Researcher: The target is NblA, a cyanobacterial phycobilisome degradation protein, and the site lies largely on its helices. The binder is a nanobody, and both chains are numbered sequentially.

Target: MNSQSLIPPSNFSELFFQIYWSGRLTLEHRNYLKTTLLQESLTEEEQRAIDRLIYAVRRGWLKLTD

Starting binder: QLQLVESGGGLVQPGGSLRLSCAASGFISSDYPMAWVRQPHGKGLEYIATILEILGLIWYSDSVKGRFTISRDNAKNTLYLQMNSLKPEDTAMYYCARLSIRVGSLEITYKGQGTQVTVSS

Here is the predicted structure of the unmutated complex.
């Protein structure tokens, strides 16, 4: 309740909020995605979110950064 | 007309190096998760190196980490596997694969015919 996460995202919703708010896909965001993609299963919501992200990067709406 | 064509396999001595190529046609491979998977004779498939170029993601199995490097030439729509410090246990048929995130973890949706790598004295 009182914990503060000031930098790394702690869940999928926070991840996407940080990405779209900043317009940047950082190394930490990519590490989180890598962990997610290695799960035994993804929810449909997660799959759609990742597809949308791929589309946004393809369109040049997001910048890959470190 | 989607095709994946592997090449560059062969016989090599332990400690040697080999570079595999995978020419993709019919789709833009940088937009999809792509992998090198291998199958030793009489055994199951092992995912050894995966790249999702458009998101800047690369990962390796522990069995090859530090020895193998996956890379791409986007102008040629071609995927590579540089294999260094080869061991007899690396002997296998090597396949280039396109993956999907459709039903959970990454799944093979297309696989080439493979190229044989044999590491032997």
């Amino acid at each position: 309740m009182n914990s503060q996460s000031l930098i790394p995202p702690s869940n999928f919703s926070e991840l996407f909020f940080q990405i779209y708010w900043s317009g940047r896909l950082t190394l930490e965001h990519r590490n989180y995605l890598k962990t997610t993609l290695l799960q035994e299963s993804l929810t449909e919501e997660e799959q759609r979110a990742i597809d949308r992200l791929i589309y946004a990067v393809r369109r040049g709406w997001l910048k890959l950064t470190d | 007309q989607l095709q994946l064509v592997e090449s560059g396999g062969g016989l090599v001595q332990p400690g040697g190096s080999l570079r595999l190529s995978c020419a993709a046609s019919g789709f833009i491979s940088s937009d999809y998760p792509m992998a090198w998977v291998r199958q030793p004779h009489g055994k199951g498939l092992e995912y050894i190196a995966t790249i999702l170029e458009i998101l800047g993601l690369i990962w390796y199995s522990d069995s090859v980490k530090g020895r193998f490097t996956i890379s791409r030439d986007n102008a040629k729509n071609t995927l590579y596997l540089q294999m260094n410090s080869l061991k007899p246990e690396d002997t296998a048929m090597y396949y280039c694969a396109r993956l999907s995130i459709r039903v959970g973890s990454l799944e093979i949706t297309y696989k080439g015919q493979g190229t044989q790598v044999t590491v032997s004295s």

Modeller: Every structure and binding effect here is computed, not measured.

Researcher: Is the R102G/S105G variant likely to gain or lose affinity?

Modeller: It is predicted to lose affinity, so the start remains the incumbent, our running best. Binder R102 and S105 make backbone hydrogen bonds to target Q47 and E40, respectively. The glycines keep neither, perhaps because together they loosen this loop, CDR3.

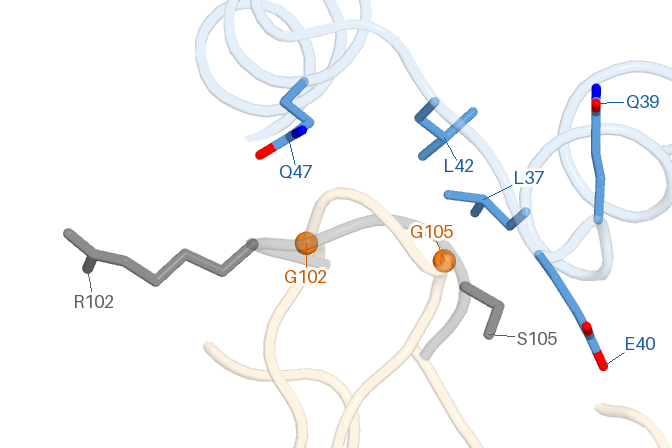
R102G/S105G near target E40, L42 and Q47, with old side chains gray, new ones orange and target residues blue. The close-ups each come from a single predicted structure, whose polar contacts are dashed; the text goes by what most predictions agree on, which may be fewer bonds.

Researcher: Does L55H/R102W compromise recognition?

Modeller: Yes, predicted recognition suffers badly, and no reliable pose emerges. Binder L55, in CDR2, rests against target L25, L53 and I54. Polar histidine may suit that greasy patch poorly, though the bulky tryptophan could also be responsible.

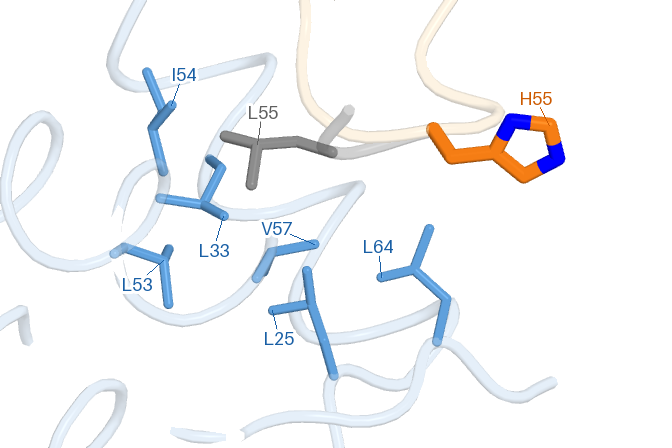
L55H laid onto the incumbent's pose near target L25, L53 and I54.

Researcher: Suppose I54V/S105G were present. Would this be a poorer binder?

Modeller: No, a better one in the predictions, and the new incumbent. Valine keeps isoleucine's contacts with target I54, V57 and R58. G105 gives up the bond to target E40, but binder V103 gains a backbone bond to target L42, while binder L52 and L106 settle against target I54 and L37. That may outweigh losing packing on target L25 and a bond to target K34.

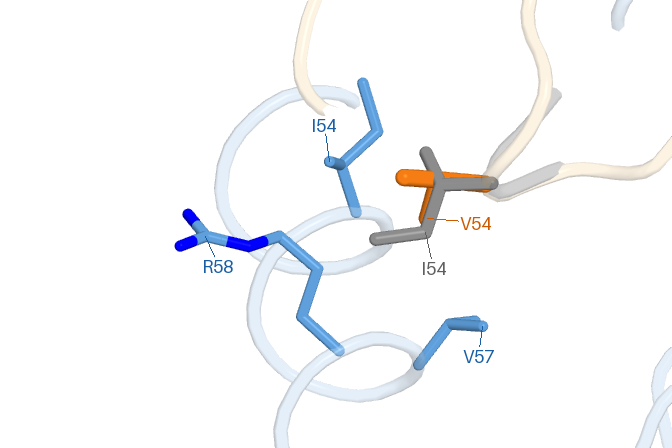
I54V beside target I54, V57 and R58.

Researcher: Is I58L/W59Y/R102Y likely to raise or lower affinity?

Modeller: Predicted affinity falls sharply, with no dependable pose. Binder I58 and R102 only graze the incumbent's site, whereas W59 lies against target K34 and L38. Tyrosine's smaller ring may cover them less well, but this trial cannot separate the substitutions.

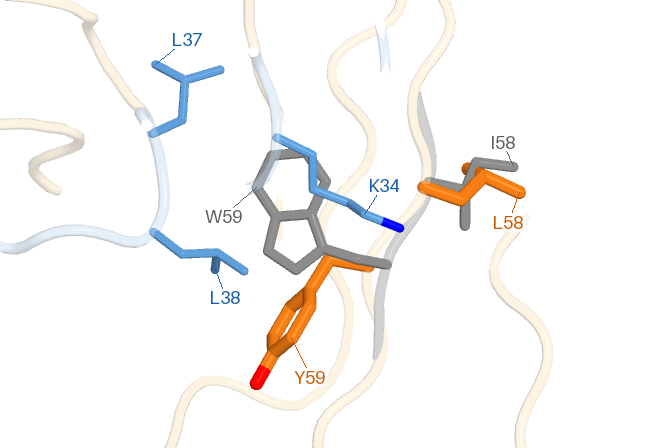
I58L/W59Y laid onto the incumbent's pose near target K34, L37 and L38.

Researcher: Does V54Y/I101L impair recognition?

Modeller: Yes, modelled recognition is far worse, and the pose is uncertain. Tyrosine may crowd valine's place against target I54, V57 and R58. Binder I101 contacts target L37 and Q47, where leucine's different branching could also fit poorly.

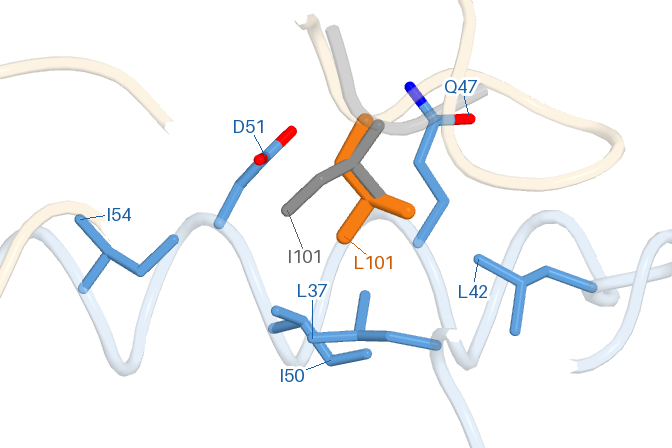
I101L laid onto the incumbent's pose near target L37, Q47 and I50.

Researcher: With V54L/V103L, would the binder be poorer?

Modeller: No, it is predicted to be better and becomes the incumbent. Binder L54 still meets target I54 and R58 but loses V57. Binder L103 retains the backbone bond to target L42 and packing on E44. Leucine may bury more surface, but the contacts don't explain the gain.

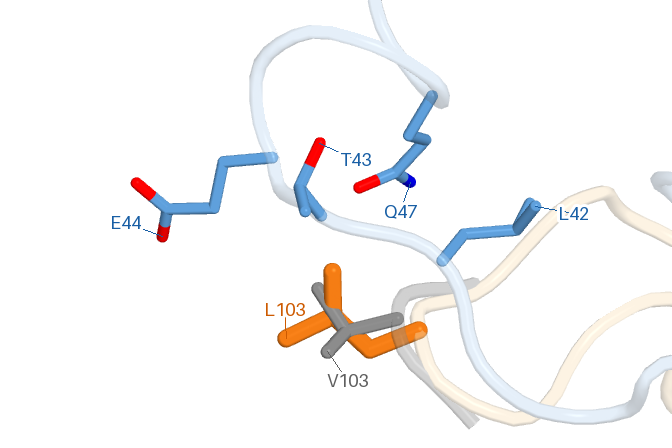
V103L beside target L42, E44 and Q47.

Researcher: Should G56T/R102H gain or lose affinity?

Modeller: It is expected to lose a great deal. Both positions previously just brush the target. Now the binder sits differently, with T56 hydrogen-bonding to target E45 and H102 against target W61. New contacts need not help when they come with a different pose.

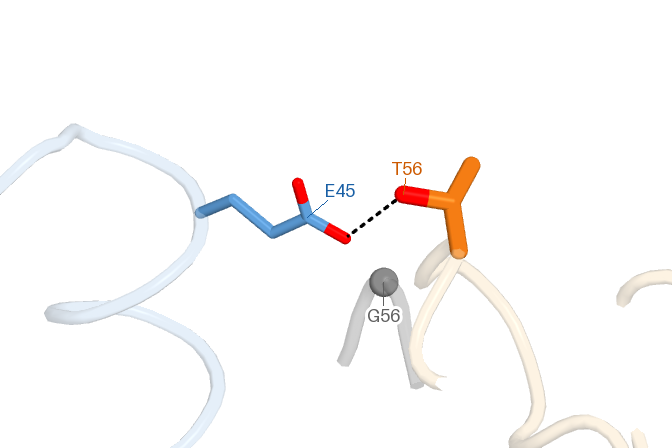
G56T near target E45, with the old binder laid onto the new pose.

Researcher: Does L54M/W59Y/G105R compromise recognition?

Modeller: Yes, severely in the predictions, which settle on no pose. It alters the packing residues facing target I54/R58 and K34/L38, and puts a long, charged side chain where glycine skims target E40. Any of these could hurt.

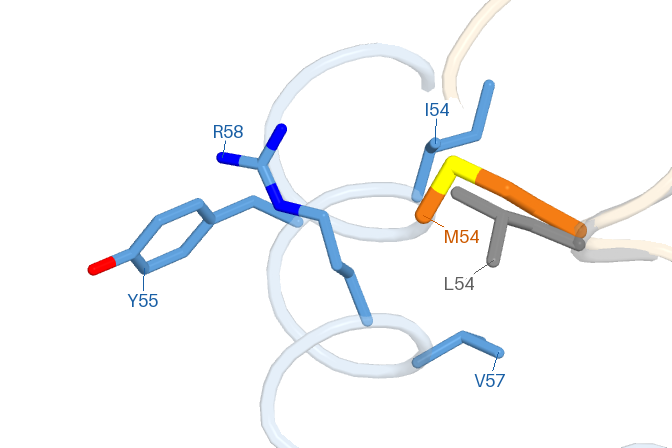
L54M laid onto the incumbent's pose near target I54, V57 and R58.

Researcher: Suppose L103Y/G105M were present. Would binding weaken?

Modeller: Yes, computed binding is much weaker, with no trustworthy pose. Binder L103 bonds to target L42 backbone to backbone, and G105 lies close to that stretch. Two larger side chains might prevent so close an approach.

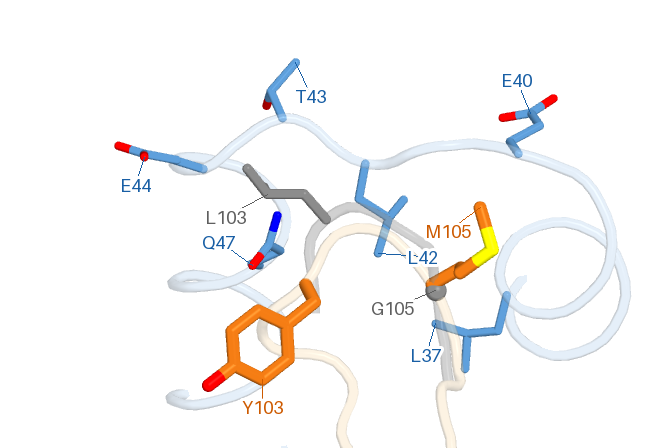
L103Y/G105M near target E40, L42 and E44.

Researcher: Is L52M/I101L likely to gain or lose affinity?

Modeller: A large loss is predicted, and the pose is unresolved. Binder L52 leans on target I54, and binder I101 on target L37, Q47 and I50. Both replacements stay hydrophobic, suggesting that shape matters, though again I101L is not tested alone.

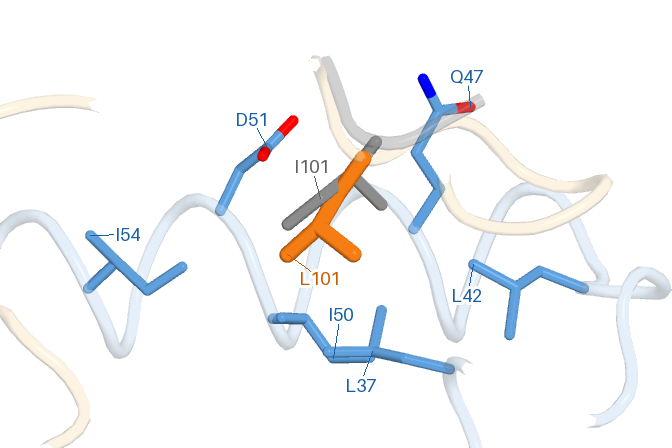
I101L laid onto the incumbent's pose among target L37, Q47, I50 and I54.

Researcher: Does L52N/G104H harm recognition?

Modeller: Yes, predicted recognition drops steeply, without a convincing pose. Asparagine puts a polar amide where leucine meets target I54, and histidine adds bulk where glycine passes target E40 and S41. Either could be costly.

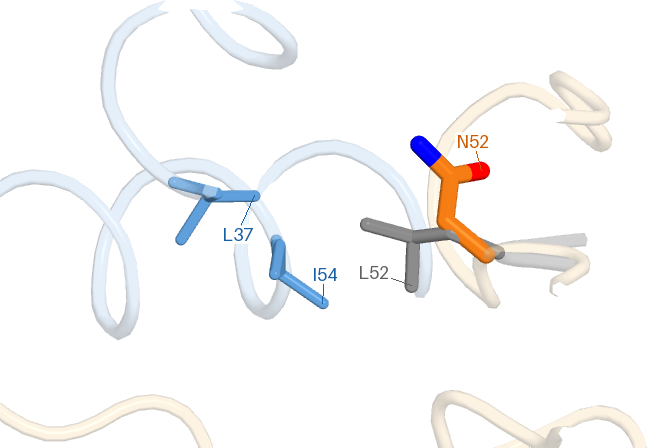
L52N laid onto the incumbent's pose near target L37 and I54.

Researcher: Would W59I/G104R make a poorer binder?

Modeller: Yes, a poorer one is predicted. Isoleucine still reaches target K34 and L38, and arginine only grazes target E40. Elsewhere, binder L52 leaves target I54, and binder L55 trades its backbone bond to target R30 for packing on L53. The cost may lie in those indirect shifts.

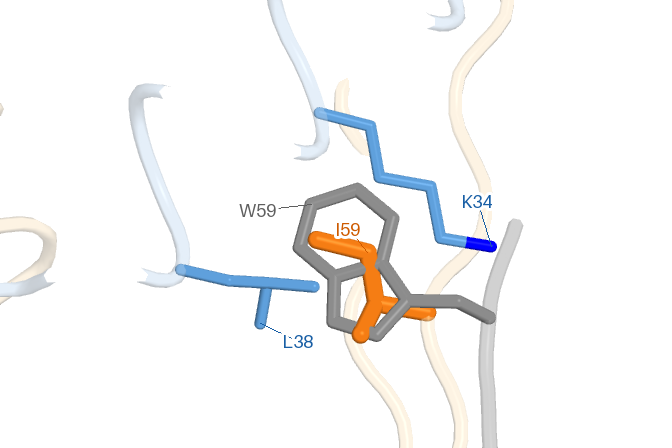
W59I beside target K34 and L38.

Researcher: Is M34F/L54I/G56E likely to raise or lower affinity?

Modeller: Predicted affinity rises, making this the incumbent. Where glycine offered almost nothing, E56 forms a salt bridge with target R30 and rests on L64. Binder I54 regains target V57, while binder F34 has no steady target contact. Binder D31 takes over from L52 against target I54, and binder I101 loses packing on target Q47 and I50. The charge pair is a plausible cause, but it is not isolated.

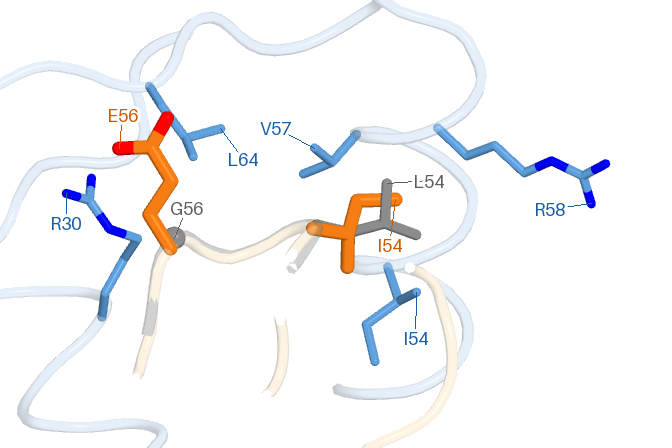
L54I/G56E beside target R30, I54, V57, R58 and L64.

Researcher: Does L55Y/I101V/L103E compromise recognition?

Modeller: Yes, modelled recognition is far poorer, with no reliable pose. All three original residues make backbone bonds, to target R30, Q47 and L42 respectively. Tyrosine adds bulk, valine shortens the side chain facing target L37, and glutamate may be repelled by target E44.

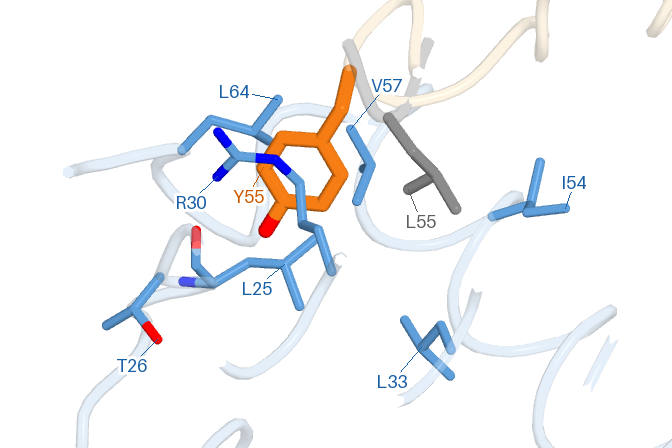
L55Y laid onto the incumbent's pose near target L25, R30 and L33.

Researcher: Suppose E56G/R102T/L103P were present. Would the binder be poorer?

Modeller: Yes, far poorer by prediction. Glycine forfeits the salt bridge to target R30 and contact with L64, and binder L55 loses its bond to that arginine. Proline keeps the backbone bond to target L42 but loses E44, while threonine, like arginine, hardly engages. The losses around target R30 may matter most.

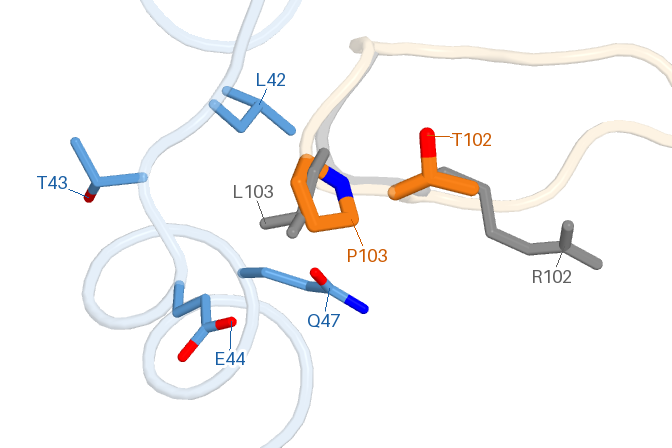
R102T/L103P beside target L42, E44 and Q47.

Researcher: Should D31Q/G104R gain or lose affinity?

Modeller: It is predicted to lose heavily. Binder D31, in CDR1, forms a salt bridge with target R58 and touches target I54. Neutral glutamine packs against that arginine and makes a backbone bond to it, but loses the charge pair and the other contact. That may explain the drop, although R104, only skimming target E40 and S41, could contribute.

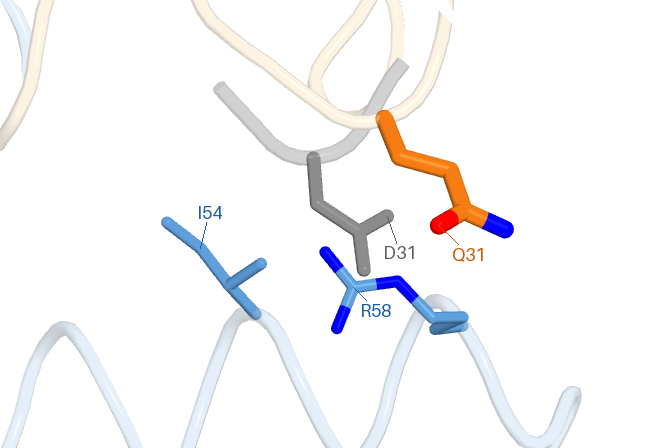
D31Q beside target I54 and R58.

Researcher: Which design ranks highest, and what does this target want?

Modeller: The best carries M34F/G56E/V103L/S105G relative to the start, with position 54 back at isoleucine. Its predicted binding is far better than the start's, and its modelled interface is confident.

Best binder: QLQLVESGGGLVQPGGSLRLSCAASGFISSDYPFAWVRQPHGKGLEYIATILEILELIWYSDSVKGRFTISRDNAKNTLYLQMNSLKPEDTAMYYCARLSIRLGGLEITYKGQGTQVTVSS

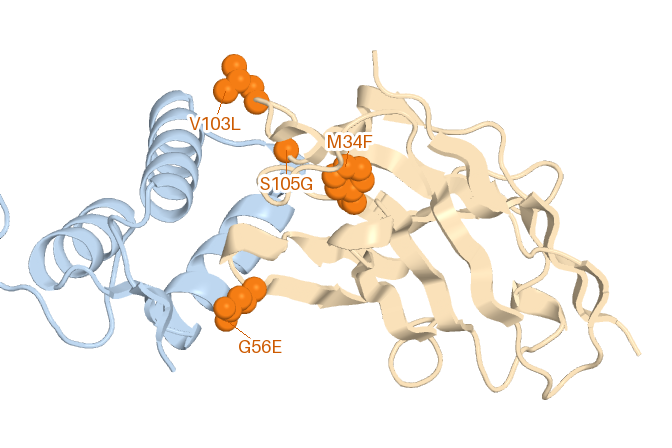
The final complex, with the target pale blue, the binder pale orange and side chains that differ from the start as orange spheres.

Modeller: The predictions favor acidic side chains at binder positions 31 and 56, pairing with target R58 and R30. They also favor close-fitting hydrophobic contacts: a branched aliphatic residue at 54 against target I54 and V57, leucine at 57 against target R30 and K34, tryptophan at 59 over target K34 and L38, and binder I101 and L106 against target L37. Backbone bonds from binder L55, I101 and L103 to target R30, Q47 and L42 complete the interface, with glycines preferred at binder 104 and 105.

They disfavor variants that remove either acid, enlarge those glycines, or put polar or aromatic groups at binder 52, 54, 55 or 103. Variants replacing binder W59, I101 or even the lightly engaged R102 also fare worse. Because substitutions always come in combination, each single-position preference remains an inference.